Scientist: What kind of surface does this binder cover?

Colleague: A mostly helical face of a STAS/SEC14 domain-containing protein from Spirosomataceae, where hydrophobic patches lie among charged side chains. Every structure and binding outcome here is computed, not measured.

Scientist: Here is the target: MNSSLSALFHEAERLDNRSLDALIANILSLRIQRETPDNQKKEAFLLKKINKSLSIDQIERFKVLNQKRLDETISAEEYAELLILLDKIEKLNVSRLKYLTSLARLRQVTVRELMKQLGISGSLNG

And the starting 65-residue minibinder: MSRRKKVIKYQLKELKELAEDGDEDAEEIYEEIKKIAEKLEQTDDESTINNLAIEANELFMKLFS

The predicted pose of the binder on its target:
Amino acid sequence: MNSSLSALFHEAERLDNRSLDALIANILSLRIQRETPDNQKKEAFLLKKINKSLSIDQIERFKVLNQKRLDETISAEEYAELLILLDKIEKLNVSRLKYLTSLARLRQVTVRELMKQLGISGSLNG
Amino acid sequence: MSRRKKVIKYQLKELKELAEDGDEDAEEIYEEIKKIAEKLEQTDDESTINNLAIEANELFMKLFS
Repeated sequence: MNSSLSALFHEAERLDNRSLDALIANILSLRIQRETPDNQKKEAFLLKKINKSLSIDQIERFKVLNQKRLDETISAEEYAELLILLDKIEKLNVSRLKYLTSLARLRQVTVRELMKQLGISGSLNG
Repeated sequence: MSRRKKVIKYQLKELKELAEDGDEDAEEIYEEIKKIAEKLEQTDDESTINNLAIEANELFMKLFS
């Protein structure tokens, strides 16, 4: 315990109960304020990871190629391209859901509610 | 285990956790992808595995829709 901390405690001992209660509330607010910047950094990191995605052109290309696969009109070269895009989508979705789960825990909400807060479900392609 | 099988196993794990939290859409998607995982256990054919993985991806993407 340093002398500065001891001096602060000594001054607090002189306070009446109303002033002491006010000091306690302010100290708790200061403590919460220190944790809020750390949580903001954690949220910013998680949001950056969640928002990582393929380009719009890559997503549209995947949809076109997958429709050709279903129609049985896809070429061998197009099928190879579809699988490359699939690999990219799989990696992004694994990462995205992992970080959505982490952010949902931080915000104390369900993953479904978090996706609603972020505009993920129903805002792009359904 | 192939990469495709590993991804589907991960998808099932995450969907089950969401379903246990009460997400009804995740429960439906879980059951559909579980059927795909059963088909994957019955084949070593690369083309069949890749097609099943595409189908599982389309189902999993419903979670984000």

How do they meet?

Colleague: Mainly through the binder's helices 1 and 3. Its R3 and R4 pair with acidic target residues, and its D23 and D25 with target R112. Each step makes substitutions in the parent sequence, the best binder so far.

Scientist: What is the net effect of R3N+Y10K+F64E?

Colleague: A predicted loss in binding. In helix 1, N3 gives up the salt bridge to target D87, and K10 only grazes target V94. Near the end of helix 3, E64 trades phenylalanine's contacts with target N93, L100, M115 and I120 for a backbone hydrogen bond to G122. Any of these could contribute.

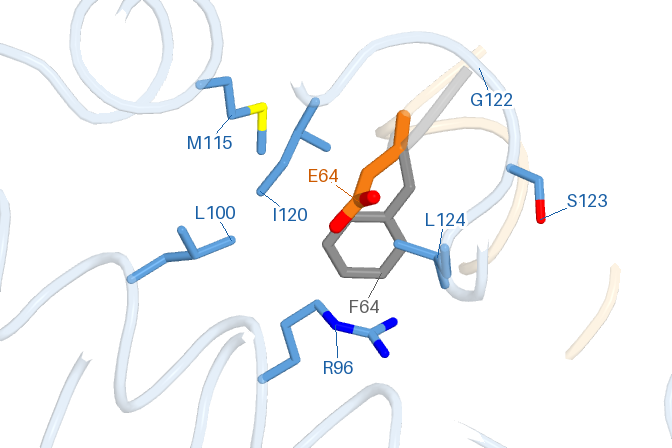
F64E near target L100, M115, I120 and G122, with the old side chain gray, the new one orange and target residues blue. Dashes in these pictures mark polar contacts in a single prediction; the text goes by what most predictions agree on, which may be fewer bonds.

Scientist: Does F64W+S65L hold on as well as the parent sequence?

Colleague: Just as well, by prediction. W64 keeps target L100 and M115, reaches R96 and L97, and hydrogen-bonds to N93, so a larger ring seems to fit. Terminal residue 65 stays peripheral.

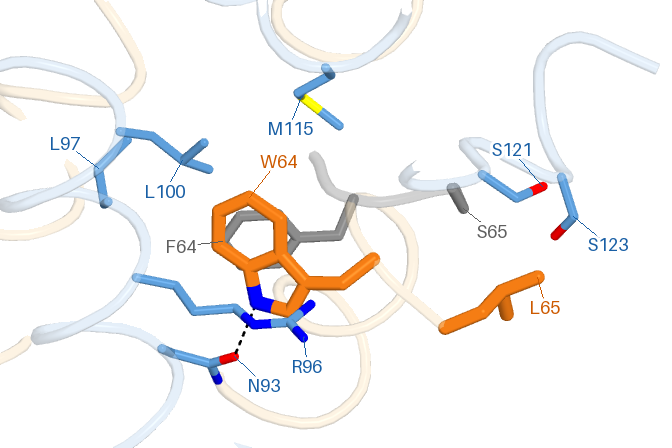
F64W+S65L with target N93, R96, L97, L100 and M115.

Scientist: Is L18K+N51T a stronger binder?

Colleague: No, it is predicted to be far weaker. Lysine in helix 1 loses leucine's hydrophobic contact with target V111, while threonine in helix 3 loses the hydrogen bond to target Y79. Their effects can't be separated.

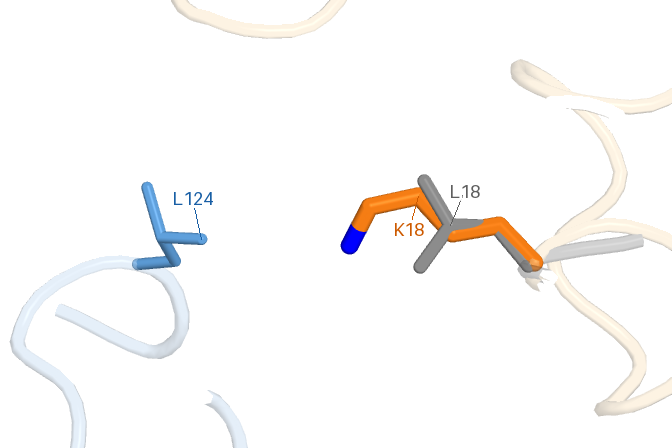
L18K near target L124, with the old binder laid onto the new pose.

Scientist: Could I54Q weaken the interaction?

Colleague: Yes, it likely does. I54, in helix 3, rests against target R69 and L82. Glutamine hydrogen-bonds to target N66 and R69 instead, which apparently doesn't repay the lost nonpolar packing.

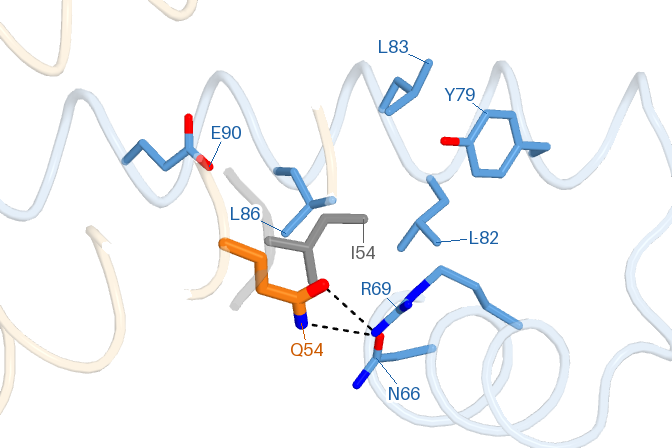
I54Q among target N66, R69, L82 and L86.

Scientist: Should A53P+E55R bind worse?

Colleague: Yes, worse in the model. Position 53 only skims target L86 and E90 either way, and R55 loses a faint contact with target R69. Proline lacks the backbone NH a helix needs, so it may disturb helix 3; binder I54 does lose target L82.

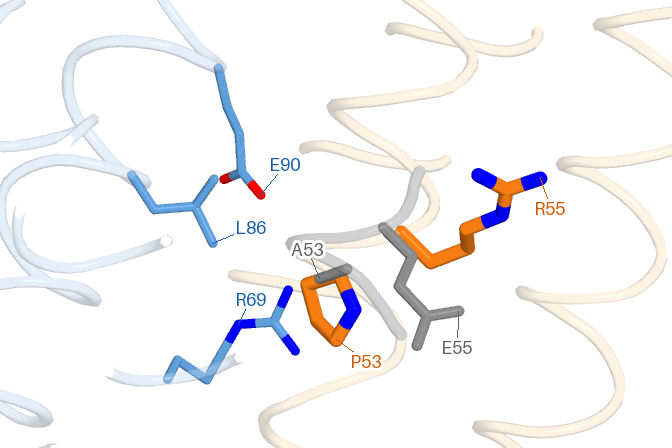
A53P+E55R beside target R69, L86 and E90.

Scientist: What does D21Q do overall?

Colleague: No net effect is predicted. D21, late in helix 1, has no lasting partner. Glutamine reaches the backbone of target V111, but an exposed hydrogen bond may be worth little more than one to water.

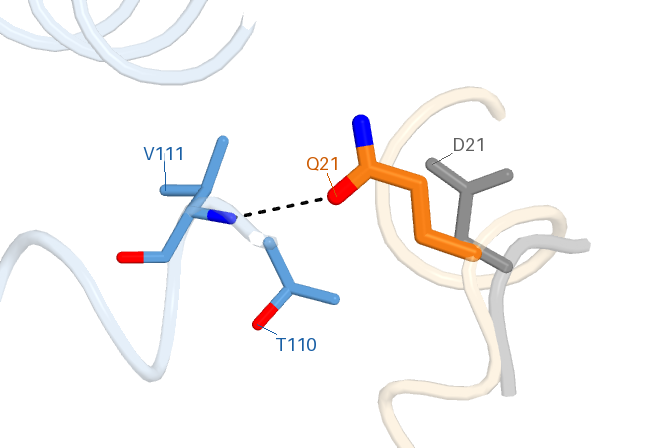
D21Q beside target T110 and V111.

Scientist: Does N50I+I54Q keep its hold?

Colleague: It is expected to hold less well. In helix 3, residue 50 moves from target L83 to R69 and Y79, while Q54 again swaps packing for a hydrogen bond to target N66. I54Q also loses ground alone, and N50I doesn't rescue it.

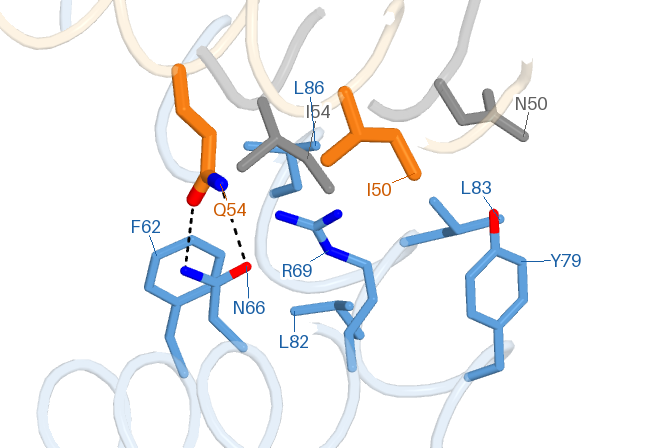
N50I+I54Q with target N66, R69, Y79 and L83.

Scientist: Is E14N stronger?

Colleague: No, equivalent in the prediction. Both side chains lie against target L97 from helix 1, so that contact seems not to need the charge.

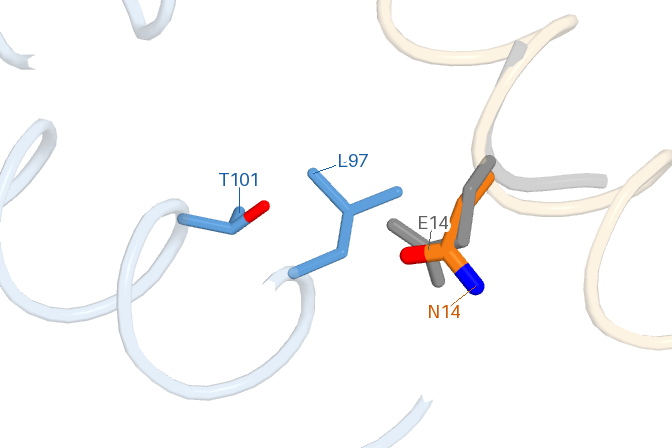
E14N near target L97 and T101.

Scientist: Might L63P weaken binding?

Colleague: Yes, the predicted drop is large. Leucine covers target L97, whereas proline meets target S123 and L124 and probably distorts the end of helix 3. Binder D23 also loses its salt bridge to target R112.

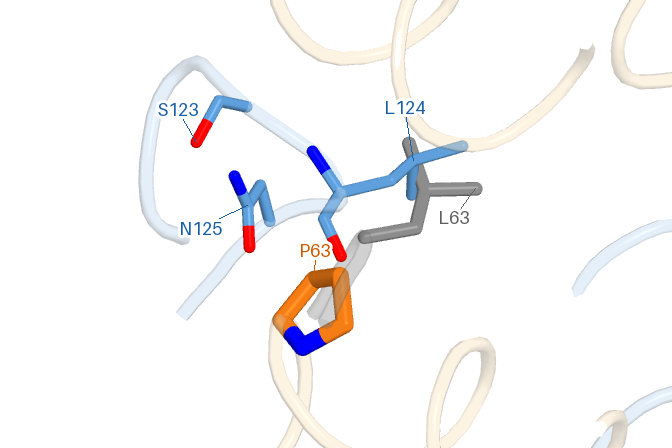
L63P near target S123 and L124, with the old binder laid onto the new pose.

Scientist: Would R4K+Y10F+E58S bind worse?

Colleague: It should bind about the same. K4 keeps the salt bridge to target E90 but not D87. F10 still touches target V94, suggesting the tyrosine hydroxyl is dispensable, and residue 58 remains marginal beside target F62 and N66.

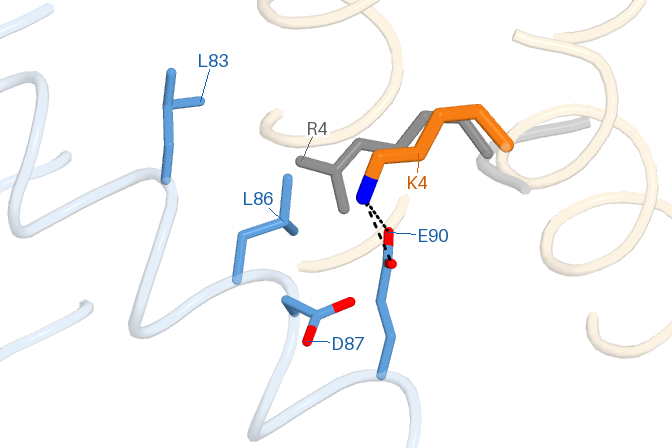
R4K near target D87 and E90.

Scientist: What is the net result of Y10I+S65R?

Colleague: No predicted change. Isoleucine preserves the contact with target V94, so a ring seems unnecessary there. R65 only brushes target R112.

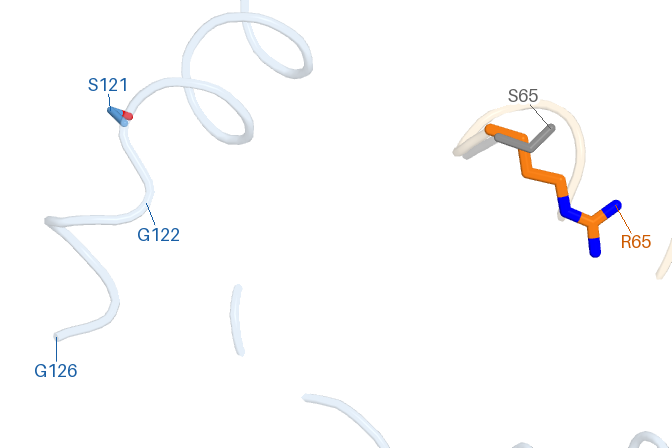
S65R near target S121, G122 and G126.

Scientist: Does L18I+D23R+F64H hold on as well?

Colleague: No, far less well in the model, and the binder shifts position. I18 leaves target V111 for S121. R23, in the loop after helix 1, reverses the charge that paired with target R112. H64 exchanges hydrophobic contacts for a hydrogen bond to target S121. Charge repulsion is plausible, but no substitution is isolated.

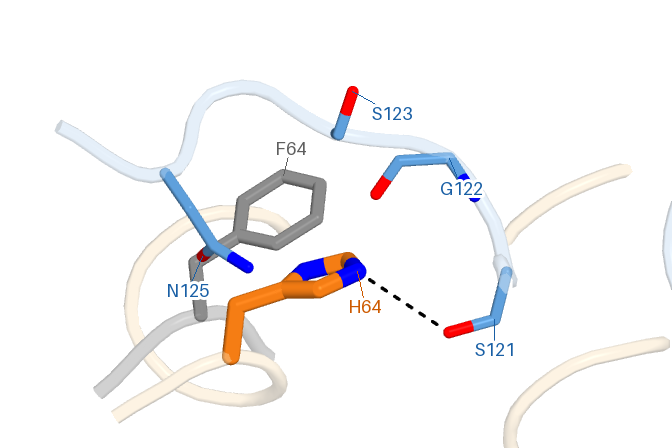
F64H near target S121 and G122, with the old binder laid onto the new pose.

Scientist: Does N51D+M61E make a stronger binder?

Colleague: Yes, it is predicted to be stronger, and it becomes the parent sequence. D51 replaces a hydrogen bond to target Y79 with a salt bridge to R69. Further along helix 3, E61 hydrogen-bonds to target N93, which methionine scarcely reached. Both acids find suitable partners, so either could explain the gain.

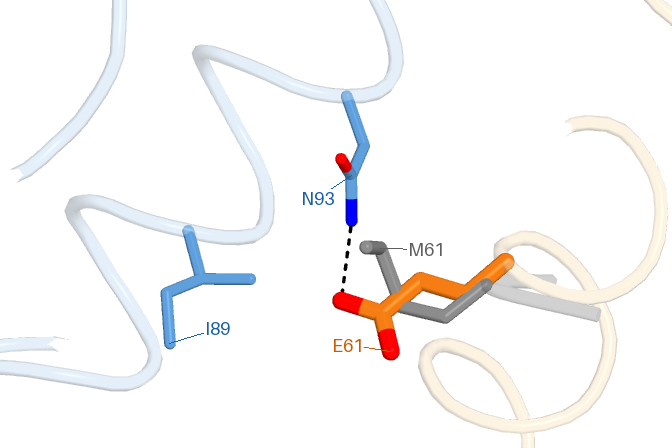
M61E beside target I89 and N93.

Scientist: Could E14K+F60Y+F64Y weaken the interaction?

Colleague: Yes, it comes out far worse, though the prediction settles on no reliable arrangement. In the parent sequence, all three positions touch target L97. Lysine near target K98, or hydroxyls in a hydrophobic patch, might be unfavorable, but that is speculation.

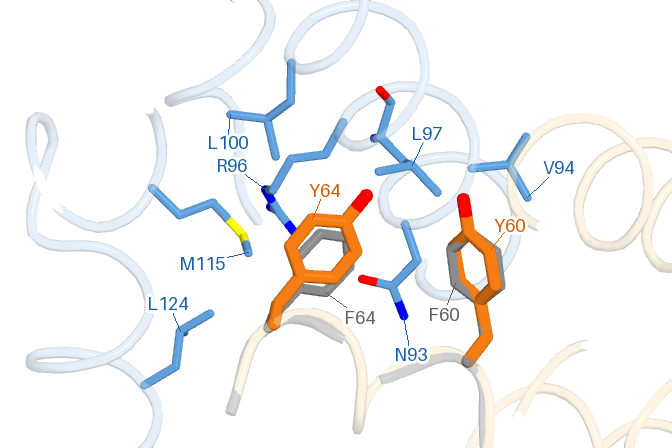
F60Y+F64Y near target V94, L97 and L100, with the variant laid onto the earlier design's pose.

Scientist: Should Q11N bind worse?

Colleague: Yes, far worse by prediction. Q11, in helix 1, hardly reaches target V94, while the shorter asparagine sits against V94 and L97. Elsewhere, binder D25 loses its salt bridge to target R112, and binder E61 its hydrogen bond to target N93. The local contacts don't explain so large a drop.

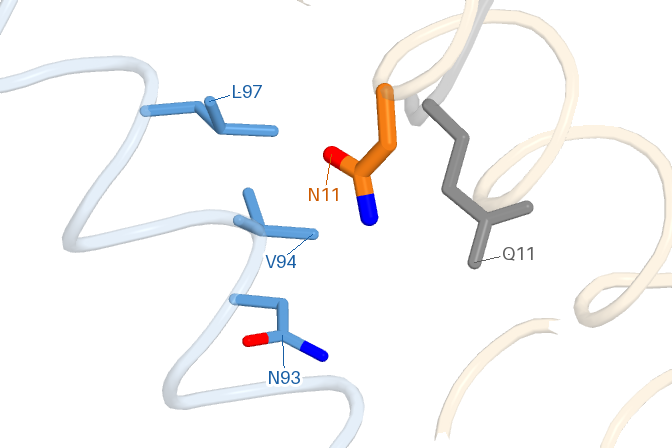
Q11N near target N93, V94 and L97.

Scientist: What is the net effect of I54F?

Colleague: A predicted gain, and it is carried forward. Isoleucine in this parent sequence touches target R69 and L86; phenylalanine keeps those and adds F62, L82 and L83. The ring appears to fill a hydrophobic pocket more completely, consistent with polar glutamine faring worse here.

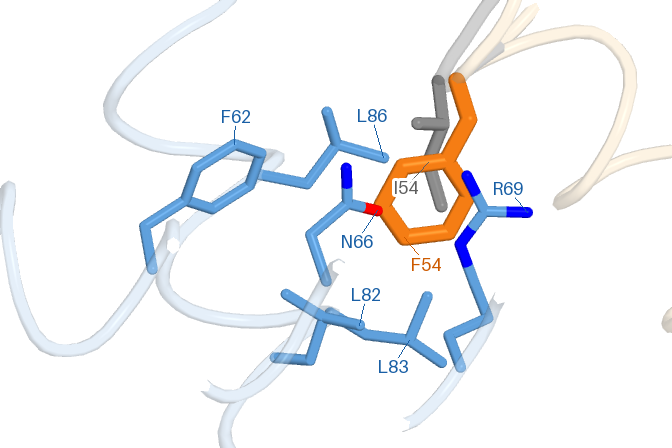
I54F among target F62, R69, L82, L83 and L86.

Scientist: Does L18V+D21Q+L63I hold on as well as that?

Colleague: Even better, the model says, so all three are kept. V18 retains target V111 and adds L97. Q21 gives up a salt bridge that D21 makes with target R105 in this parent sequence, gaining contact with T110 and a hydrogen bond to the V111 backbone. I63 keeps target L97, and its backbone hydrogen-bonds to R112. D21Q alone made little difference in the starting design, and the credit here can't be divided.

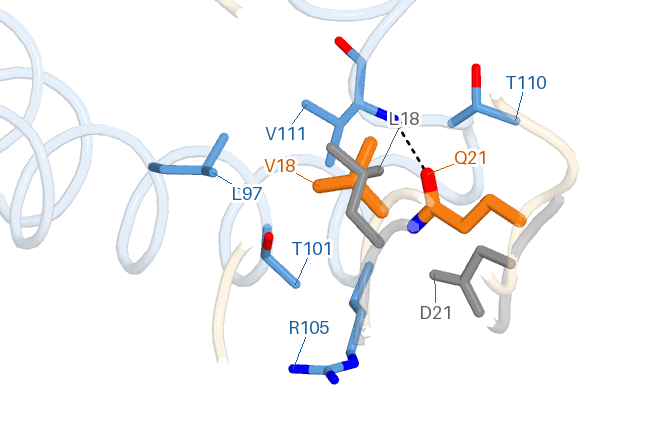
L18V+D21Q near target L97, R105, T110 and V111.

Scientist: Which design is best overall?

Colleague: That one, carrying L18V+D21Q+N51D+I54F+M61E+L63I. It has a confidently modelled interface and is predicted to bind far better than the start.

Its sequence is: MSRRKKVIKYQLKELKEVAEQGDEDAEEIYEEIKKIAEKLEQTDDESTINDLAFEANELFEKIFS

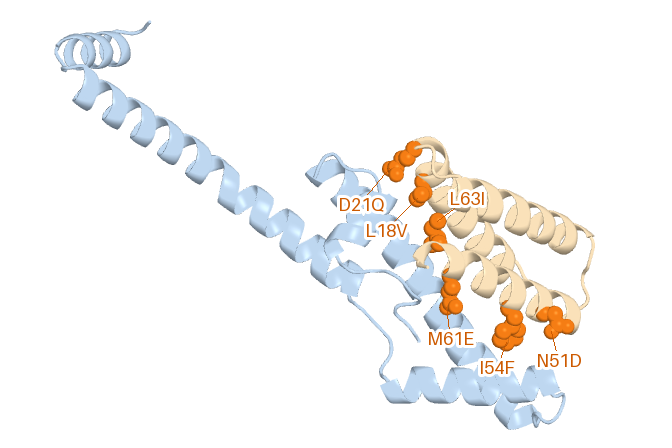
The final complex, with the target pale blue, the binder pale orange and side chains that differ from the start as orange spheres.

Scientist: So what does this target want from a binder?

Colleague: The predictions favor hydrophobic side chains at two sites. One takes binder F54, against target F62, L82, L83 and L86, the clearest gain from a single substitution. The other spans target L97, L100 and V111, covered by binder V18, F60, I63 and a large aromatic at 64.

Around these, they favor complementary charges: basic binder residues 3 and 4 for target D87 and E90, acids at 23 and 25 for target R112, and an acid at 51 for target R69. Binder E61 and Q21 supply hydrogen bonds, and positions 10, 58 and 65 tolerate some variety.

They disfavor glutamine at binder position 54 and shortening Q11 to asparagine. Both variants with proline in helix 3 fare worse. So do those with lysine at 18, arginine at 23, or glutamate, histidine or tyrosine at 64, though these appear only in combinations. Above all, the predictions favor keeping the hydrophobic patches covered and adding polar partners around them.